# Substitutions in an antibody Fv against a clostridial DUF370 protein

The binder covered a largely helical surface of a DUF370 domain-containing protein from Clostridia, where exposed valines lay among glutamates and arginines, bordered by strand residues and a charged loop. All structures and binding effects described here were computed, not measured.

Target sequence: MYLHIGRDMIVPQEEIVAIIDIDLSRKSDLTREFLQVAEVEGALQAVAKDEEPKSCIITTSKVYLSSISSATLLKRAESGKLNLF

Starting Fv: VH: DVQLQESGPSLVKPSQTLSLTCSVTGDSVTSFLWSWIRKFPGNRLEYMGYVWLGDDTAYNPSLKSRISITRDTSKNQYYLDLNSVTTEDTATYYCANGILAYWGQGTLVTVSA VL: DIVLTQSPATLSVTPGNSVSLSCRASQSVRDFLHWYQQKSHESPRLLIKYASSRASGIPSRFRGRGRGTRFRLSINSVETEDFGMYFCQQTKSKVRTFGGGTKLEIK

The two are predicted to dock like this:
């Protein structure tokens, strides 16, 4: 099972730890601190550098910034399917 | 390789607005946190503020009523506006990526009548 | 605001000797404390991130330690290129702050 997180980027759903609204980084010191450490460690990746991020996808290996909302991504993940033709 | 370069006036009169531009290459201004810092005569550094994800900003409380940091994604630039300057705002101004410590070369701004 | 107090303000040393610089925070910053060097007419250069992790390209003679409110930067066998200003910075809070600096100068 894969989740499409923008552009041509997909991630295995089994590696996903959390999908959060990017606004949480403004409201939570812990989230801000986590994202700042992830960037310094080279683990933070913007899916589309030319678009404003709306969500943060935390995986076991990397943290992705996506322009797709957390609500949309969660809905995709709950529907449970990225079908290969 | 991220590179930052400050541009703007070197001389500003008291009561005017100081406006600086930071041009970024090697990364997008939408991708993470972008800062302004200044160094006063006497070698004191002051963190002025940042613009971050979703145009979130944080400003030094001593500057809060006078400072604005904004960005333009189409030009890959971000900006400092400091209103109502006085001679005490004379400093070298730096733009920087706030966590990875990529710094511009700095620009000296003198506030003088 | 979290106030960072650096001491001493000036430290005179003969090249080859070792020094230790202090940074004290008014409240805990955990390990969100960084050290910068600034030589005359240059931009600041990151030396140590997160209290103890050397930045890329920084010689091993630079060592950071501490956690919470008390931090130190050690420079073993000071070299002539090491003279200049040293600043600590905290990033625990949104309002990031610098210490007042320590000037390292030749004795």
């Amino acid at each position: 099972m894969y989740l499409h997180i923008g552009r041509d980027m997909i991630v295995p759903q089994e590696e996903i730890v959390a999908i959060i609204d990017i606004d949480l980084s403004r409201k939570s010191d812990l989230t801000r601190e986590f994202l700042q450490v992830a960037e310094v460690e080279g683990a933070l990746q913007a899916v589309a550098k030319d678009e404003e991020p709306k969500s943060c996808i935390i995986t076991t290996s990397k943290v992705y910034l996506s322009s797709i909302s957390s609500a949309t991504l969660l809905k995709r993940a709950e529907s449970g399917k990225l079908n290969l033709f | 390789d991220v590179q930052l370069q400050e541009s703007g006036p070197s001389l500003v009169k008291p009561s005017q607005t100081l406006s600086l531009t930071c041009s970024v290459t090697g990364d997008s201004v939408t991708s993470f946190l972008w800062s302004w810092i200044r160094k006063f005569p006497g070698n004191r550094l002051e963190y002025m503020g940042y613009v971050w994800l979703g145009d979130d900003t944080a400003y030094n409380p001593s500057l809060k009523s006078r400072i604005s940091i904004t960005r333009d994604t189409s030009k890959n630039q971000y900006y400092l506006d400091l209103n109502s300057v006085t001679t005490e705002d004379t400093a070298t101004y730096y733009c920087a990526n706030g966590i990875l410590a990529y710094w511009g070369q700095g620009t000296l701004v003198t506030v003088s009548a | 605001d979290i106030v960072l107090t650096q001491s001493p303000a000036t430290l005179s040393v003969t090249p080859g000797n070792s020094v230790s610089l202090s940074c004290r925070a008014s409240q805990s910053v955990r390990d969100f404390l960084h050290w910068y060097q600034q030589k005359s007419h240059e931009s600041p250069r990151l030396l140590i991130k997160y209290a103890s992790s050397r930045a890329s390209g920084i010689p091993s003679r630079f060592r950071g330690r501490g956690r919470g409110t008390r931090f130190r930067l050690s420079i073993n066998s000071v070299e002539t290129e090491d003279f200049g200003m040293y600043f600590c910075q905290q990033t625990k809070s949104k309002v990031r702050t610098f210490g007042g600096g320590t000037k390292l100068e030749i004795k």

Binder residues carry HC or LC for the heavy or light chain, and unprefixed residues belong to the target. Numbering is sequential along each chain.

In the starting model, CDR-H1 reached L44 and the loop around K49, while CDR-H2 lay against I22, S25, R26, R32 and L35. CDR-H3 and the LC covered the helical stretch from R32 to V40.

## HC D55H

Carrying HC D55H, the binder formed a stronger predicted interaction than the starting design. The CDR-H2 aspartate had sat close to the like charge of E52, whereas histidine packed against I22 and R26. Relief of that repulsion and the new packing may both have helped. HC F32 also picked up Q45, A46 and L65, while LC R96 lost its hydrogen bond to Q36. This design became the current lead.

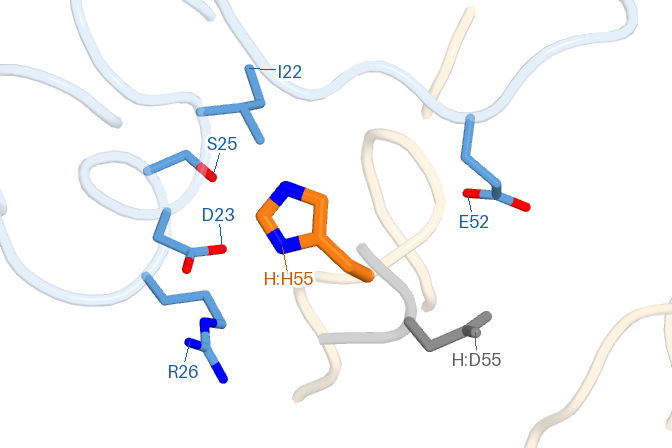
HC D55H near I22, R26 and E52, with the old side chain gray, the new one orange and target residues blue. In every panel, a dashed line is a polar contact in that particular model; only those that persist from model to model count as bonds in the text.

## HC S28R

HC S28R was predicted to be about neutral for binding. In this background, neither serine nor arginine at this CDR-H1 position held a persistent contact with the target, so the added charge apparently had no partner. The current lead kept its serine.

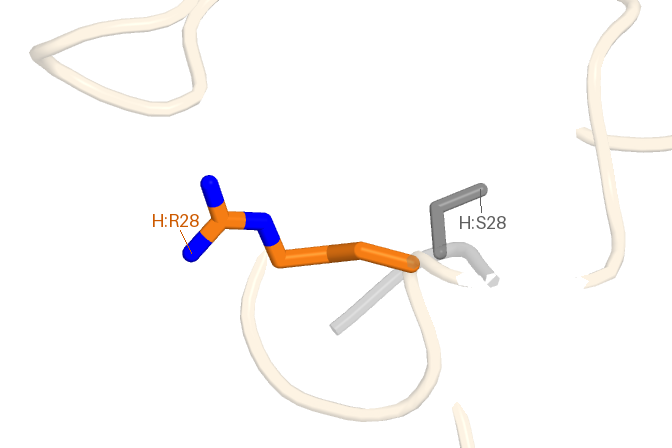
HC S28R, with no target residue near enough to be drawn.

## HC G98Y, LC R30T and LC K94Y

Bearing HC G98Y, LC R30T and LC K94Y, the binder was predicted to bind far less strongly than the current lead. No reliable pose emerged, leaving only the old contacts to interpret. HC G98 in CDR-H3 had grazed E39, perhaps with no room for a ring. LC R30 had formed a salt bridge with E33, and LC K94 had lain against R32, despite their like charges, while hydrogen-bonding to the R26 backbone. Any of the substitutions could have been responsible, and none was kept.

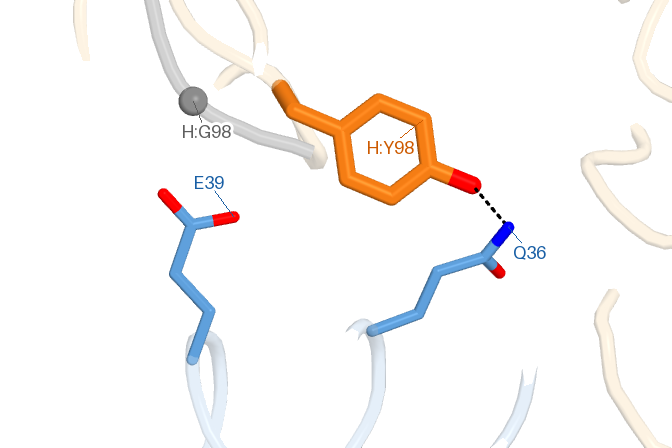
HC G98Y with Q36 and E39.

## HC W52V

Following HC W52V, predicted binding was greatly reduced, and the substitution was discarded. The CDR-H2 tryptophan had spread across R32, L35 and Q36 and donated a hydrogen bond to E39. Valine has neither that reach nor a side-chain donor, which probably explains why the variant could not be placed with confidence.

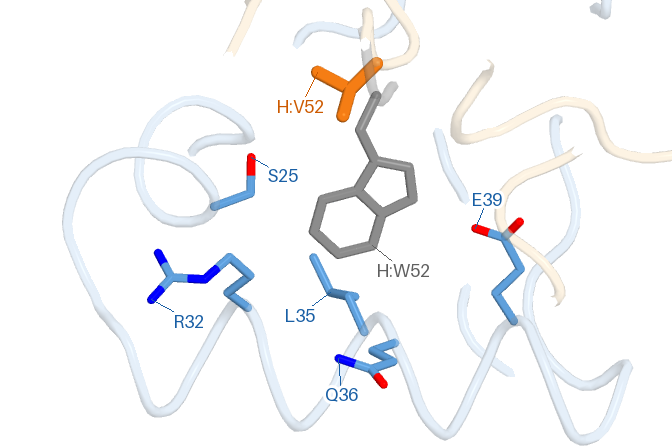
HC W52V laid onto the earlier design's pose, with S25, R32, L35, Q36 and E39.

## HC I99A

The binder bearing HC I99A outperformed the current lead in the predictions. The CDR-H3 isoleucine had rested on Q36, E39 and V40, whereas alanine only brushed V40. Meanwhile HC S28 gained packing and a hydrogen bond to the backbone of K49, and HC T30 met E51, although HC F32 lost Q45, L65 and its backbone hydrogen bond to E39. Less bulk against the helix may have let CDR-H1 settle toward the charged loop. This design became the current lead.

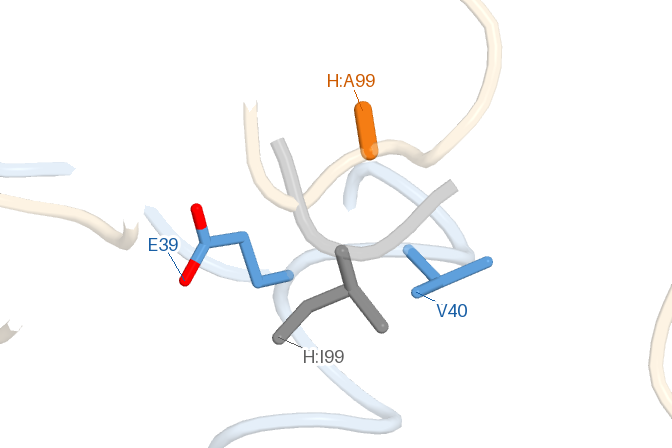
HC I99A with E39 and V40, the old binder laid onto the new pose.

## HC W52Y, HC H55G and HC D56E

With HC W52Y, HC H55G and HC D56E applied in CDR-H2, modelled binding was sharply reduced. Tyrosine lay against S25, R26 and R32 and hydrogen-bonded to the S25 backbone, but gave up the tryptophan's hold on L35, Q36 and E39. Glycine lost the histidine's marginal contact with R26 and E52, and glutamate stayed against R26 as aspartate had. The tryptophan was the obvious suspect, though this design alone could not separate the effects. It was set aside.

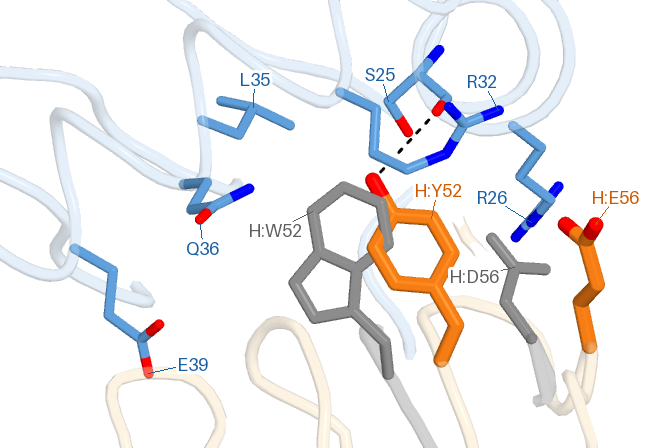
HC W52Y and HC D56E with S25, R26, R32, L35, Q36 and E39.

## HC S31K

Carrying HC S31K, the binder formed a far weaker predicted interaction than the current lead. The small CDR-H1 serine had been loosely surrounded by A46, K49, E51, P53 and L65. Lysine packed against A46, and HC T30 gained a hydrogen bond to the K49 backbone. However, the salt bridge from HC D27 to K49 disappeared, as did the packing of HC T30 on E51 and HC F32 on L44. A long cation near K49 may have unsettled the loop, and serine was retained.

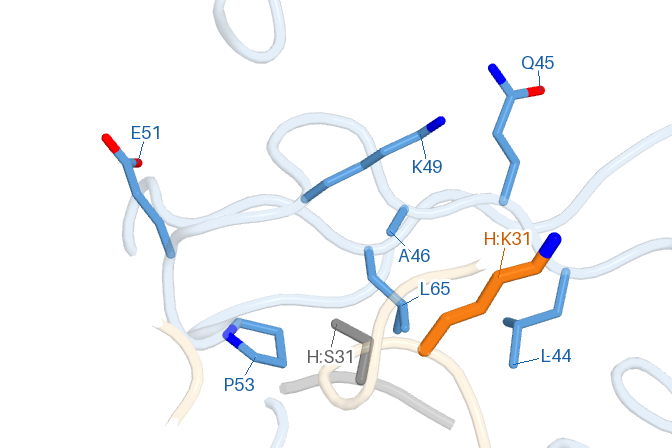
HC S31K among L44, A46, K49, E51, P53 and L65.

## HC W52Y

HC W52Y alone was computed to be strongly unfavorable for binding and was not kept. Tyrosine hydrogen-bonded to S25 and leaned on S25 and R26, leaving R32, L35, Q36 and E39. New packing by neighbors, including HC F32 on L35, evidently did not compensate. This substitution was thus sufficient for a large loss, suggesting that the site needed the indole's particular shape and donor geometry.

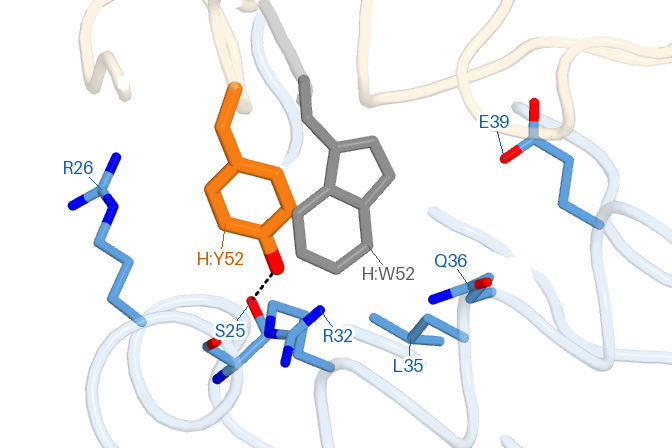
HC W52Y with S25, R26, R32, L35, Q36 and E39.

## LC Y50V

Bearing the LC Y50V substitution, the binder was expected to bind less strongly. The CDR-L2 tyrosine had covered V37, V40 and E41, while valine only skimmed V40 and E41. The adjacent LC K49 also lost its salt bridge to E41. A broad ring seemed better suited to this exposed helix face than a short branched side chain, and the tyrosine stayed.

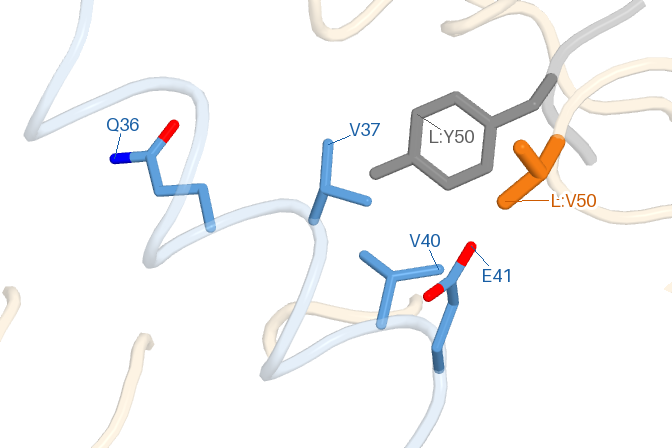
LC Y50V with Q36, V37, V40 and E41.

## HC Y50I, HC H55N and HC D56L

Following HC Y50I, HC H55N and HC D56L, predicted binding fell far below that of the current lead. The Fv adopted a different pose. The hydrogen bond from HC Y50 to Q36 gave way to isoleucine against V37, asparagine found no lasting partner, and leucine lay on S61 where aspartate had met R26. Losing polar groups from CDR-H2 may have cost it its register, but no individual substitution could be blamed. None was carried forward.

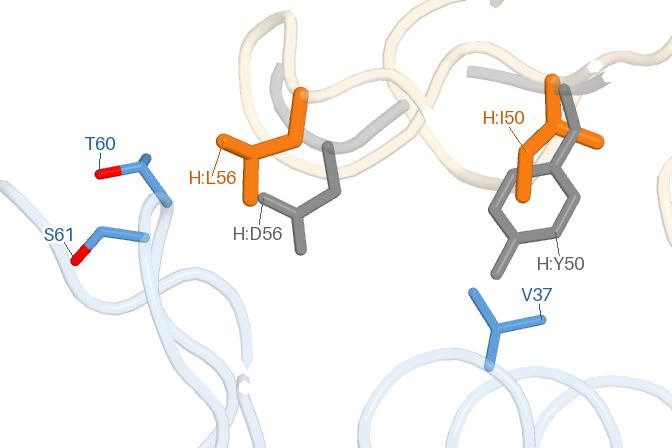
HC D56L and HC Y50I with V37, T60 and S61, the old binder laid onto the new pose.

## HC L100K

The binder bearing HC L100K underperformed the current lead by a wide predicted margin and was dropped. The CDR-H3 leucine had made no consistent target contact in the current lead. Lysine gained a salt bridge to E33, while LC Y50 lost its packing on E41. These contacts did not explain so large a loss.

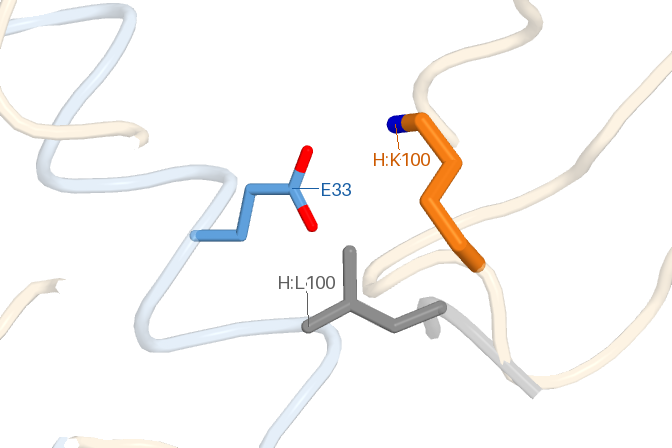
HC L100K with E33, the old binder laid onto the new pose.

## HC S28R, HC S31N and HC D56E

With HC S28R, HC S31N and HC D56E applied, predicted binding was enhanced. Arginine stayed against K49 and traded the serine's hydrogen bond for a salt bridge to D50. Asparagine packed against A46 and hydrogen-bonded to the K49 backbone, which HC T30 now also bonded, although HC D27 lost its salt bridge to K49. Glutamate, a methylene longer than aspartate, kept R26 and reached S25 with a hydrogen bond.

Each new side chain made a plausible contribution, so the credit belonged to the set, particularly as HC S28R alone had been neutral in an earlier background. This design became the current lead.

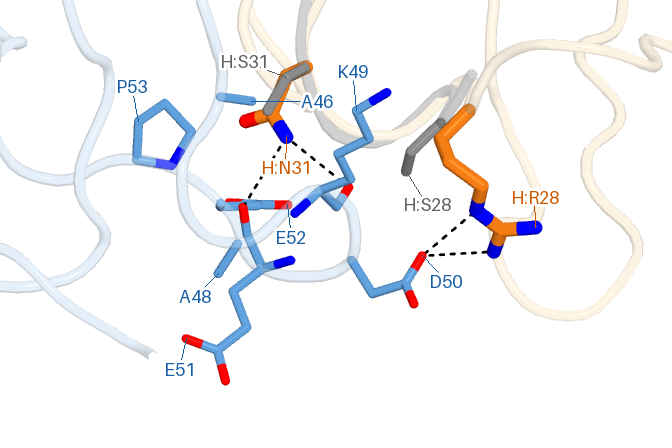
HC S31N and HC S28R with A46, K49, D50, E51 and neighboring loop residues.

## HC L33F

Carrying HC L33F, the binder formed a much weaker modelled interaction than the current lead. Phenylalanine preserved this CDR-H1 position's packing on Q36 and backbone hydrogen bond to E39, and added packing on E39, while HC L53 lost L65. Crowding was possible, but the contacts gave no clear explanation. Leucine was retained.

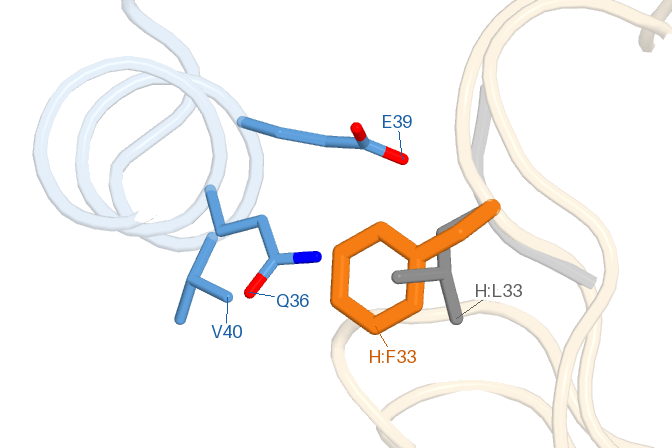
HC L33F with Q36, E39 and V40.

## HC N31K

HC N31K was predicted to be unfavorable for binding and was not adopted. Lysine still lay against A46 but lacked the asparagine's hydrogen bond to the K49 backbone. HC T30 lost E51 and HC L53 lost L65, although HC T73 gained D50. Lysine had now fared worse than both serine and asparagine, pointing to a preference for a compact, uncharged polar residue.

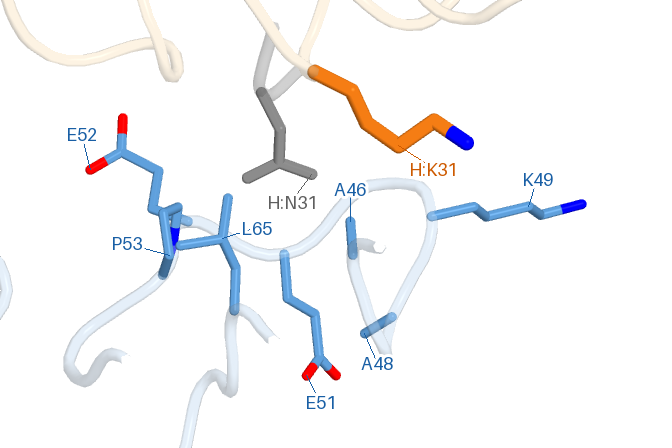
HC N31K with A46, K49, E51, P53 and L65.

## LC K49P

Bearing the LC K49P substitution, the binder was computed to bind far less strongly, and no dependable pose was found. This framework lysine had formed a salt bridge with E41. Proline removed the charge and may also have distorted the backbone leading into CDR-L2, so the loss could not be assigned to the salt bridge alone. The lysine stayed.

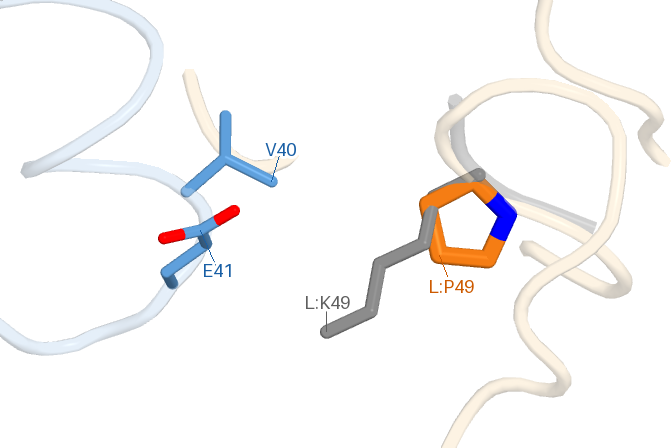
LC K49P with V40 and E41.

## HC F32Y

Following HC F32Y, predicted binding was severely reduced, and the current lead stood. The CDR-H1 phenylalanine had nestled against E39 and L44, but the variant could not be positioned reliably. The added hydroxyl may have lacked room or a hydrogen-bonding partner in this partly hydrophobic site.

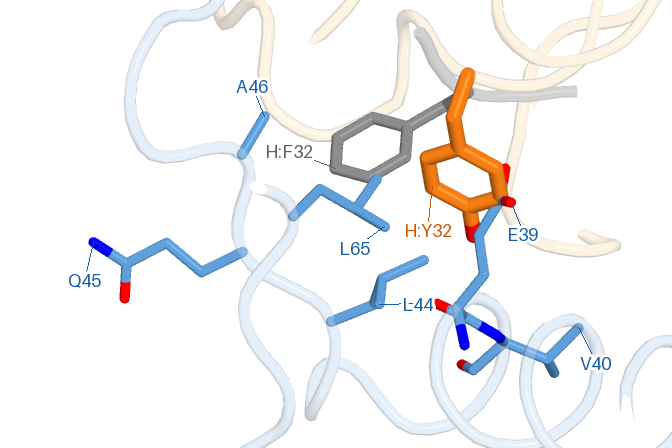
HC F32Y laid onto the earlier design's pose, with E39, L44, A46 and L65.

## The design with HC S28R, S31N, D55H, D56E and I99A

The best design overall combined these HC substitutions with an unchanged LC. Its predicted binding was far better than that of the starting Fv, and its interface was modelled with confidence.

Final Fv: VH: DVQLQESGPSLVKPSQTLSLTCSVTGDRVTNFLWSWIRKFPGNRLEYMGYVWLGHETAYNPSLKSRISITRDTSKNQYYLDLNSVTTEDTATYYCANGALAYWGQGTLVTVSA VL: DIVLTQSPATLSVTPGNSVSLSCRASQSVRDFLHWYQQKSHESPRLLIKYASSRASGIPSRFRGRGRGTRFRLSINSVETEDFGMYFCQQTKSKVRTFGGGTKLEIK

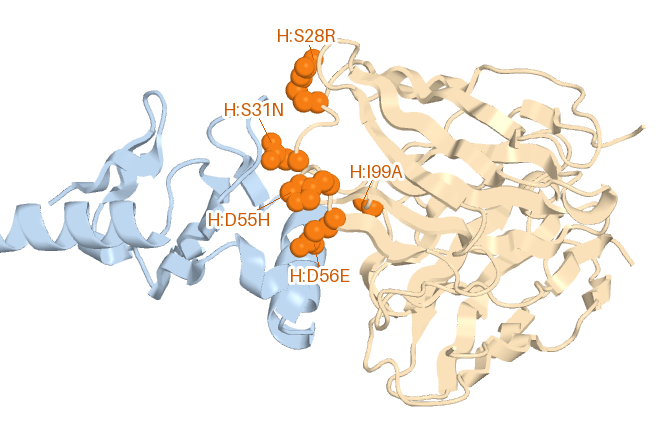
The whole final complex, with the target pale blue, the binder pale orange and side chains that differ from the start as orange spheres.

On the target's helical face, the predictions favored specific aromatics: HC W52 spanning R32, L35 and Q36 and bonding to E39, HC F32 against E39 and L44, and LC Y50 over V37 and V40. Beside them they preferred leucine at HC 33 and a small alanine at HC 99. Basic side chains met the surrounding glutamates, with LC R30 and LC K92 at E33, LC K49 at E41 and HC R71 at E52, although these charges were not cleanly tested on their own.

Toward the edges, the predictions favored histidine over aspartate at HC 55 near E52. They also favored, as a group, HC R28 reaching D50, HC N31 bonding to the K49 backbone and HC E56 reaching S25. They argued against shrinking HC W52 or LC Y50, enlarging HC F32 or HC L33, placing proline at LC 49, and introducing lysine at HC 31 or HC 100, even where it offered a new salt bridge.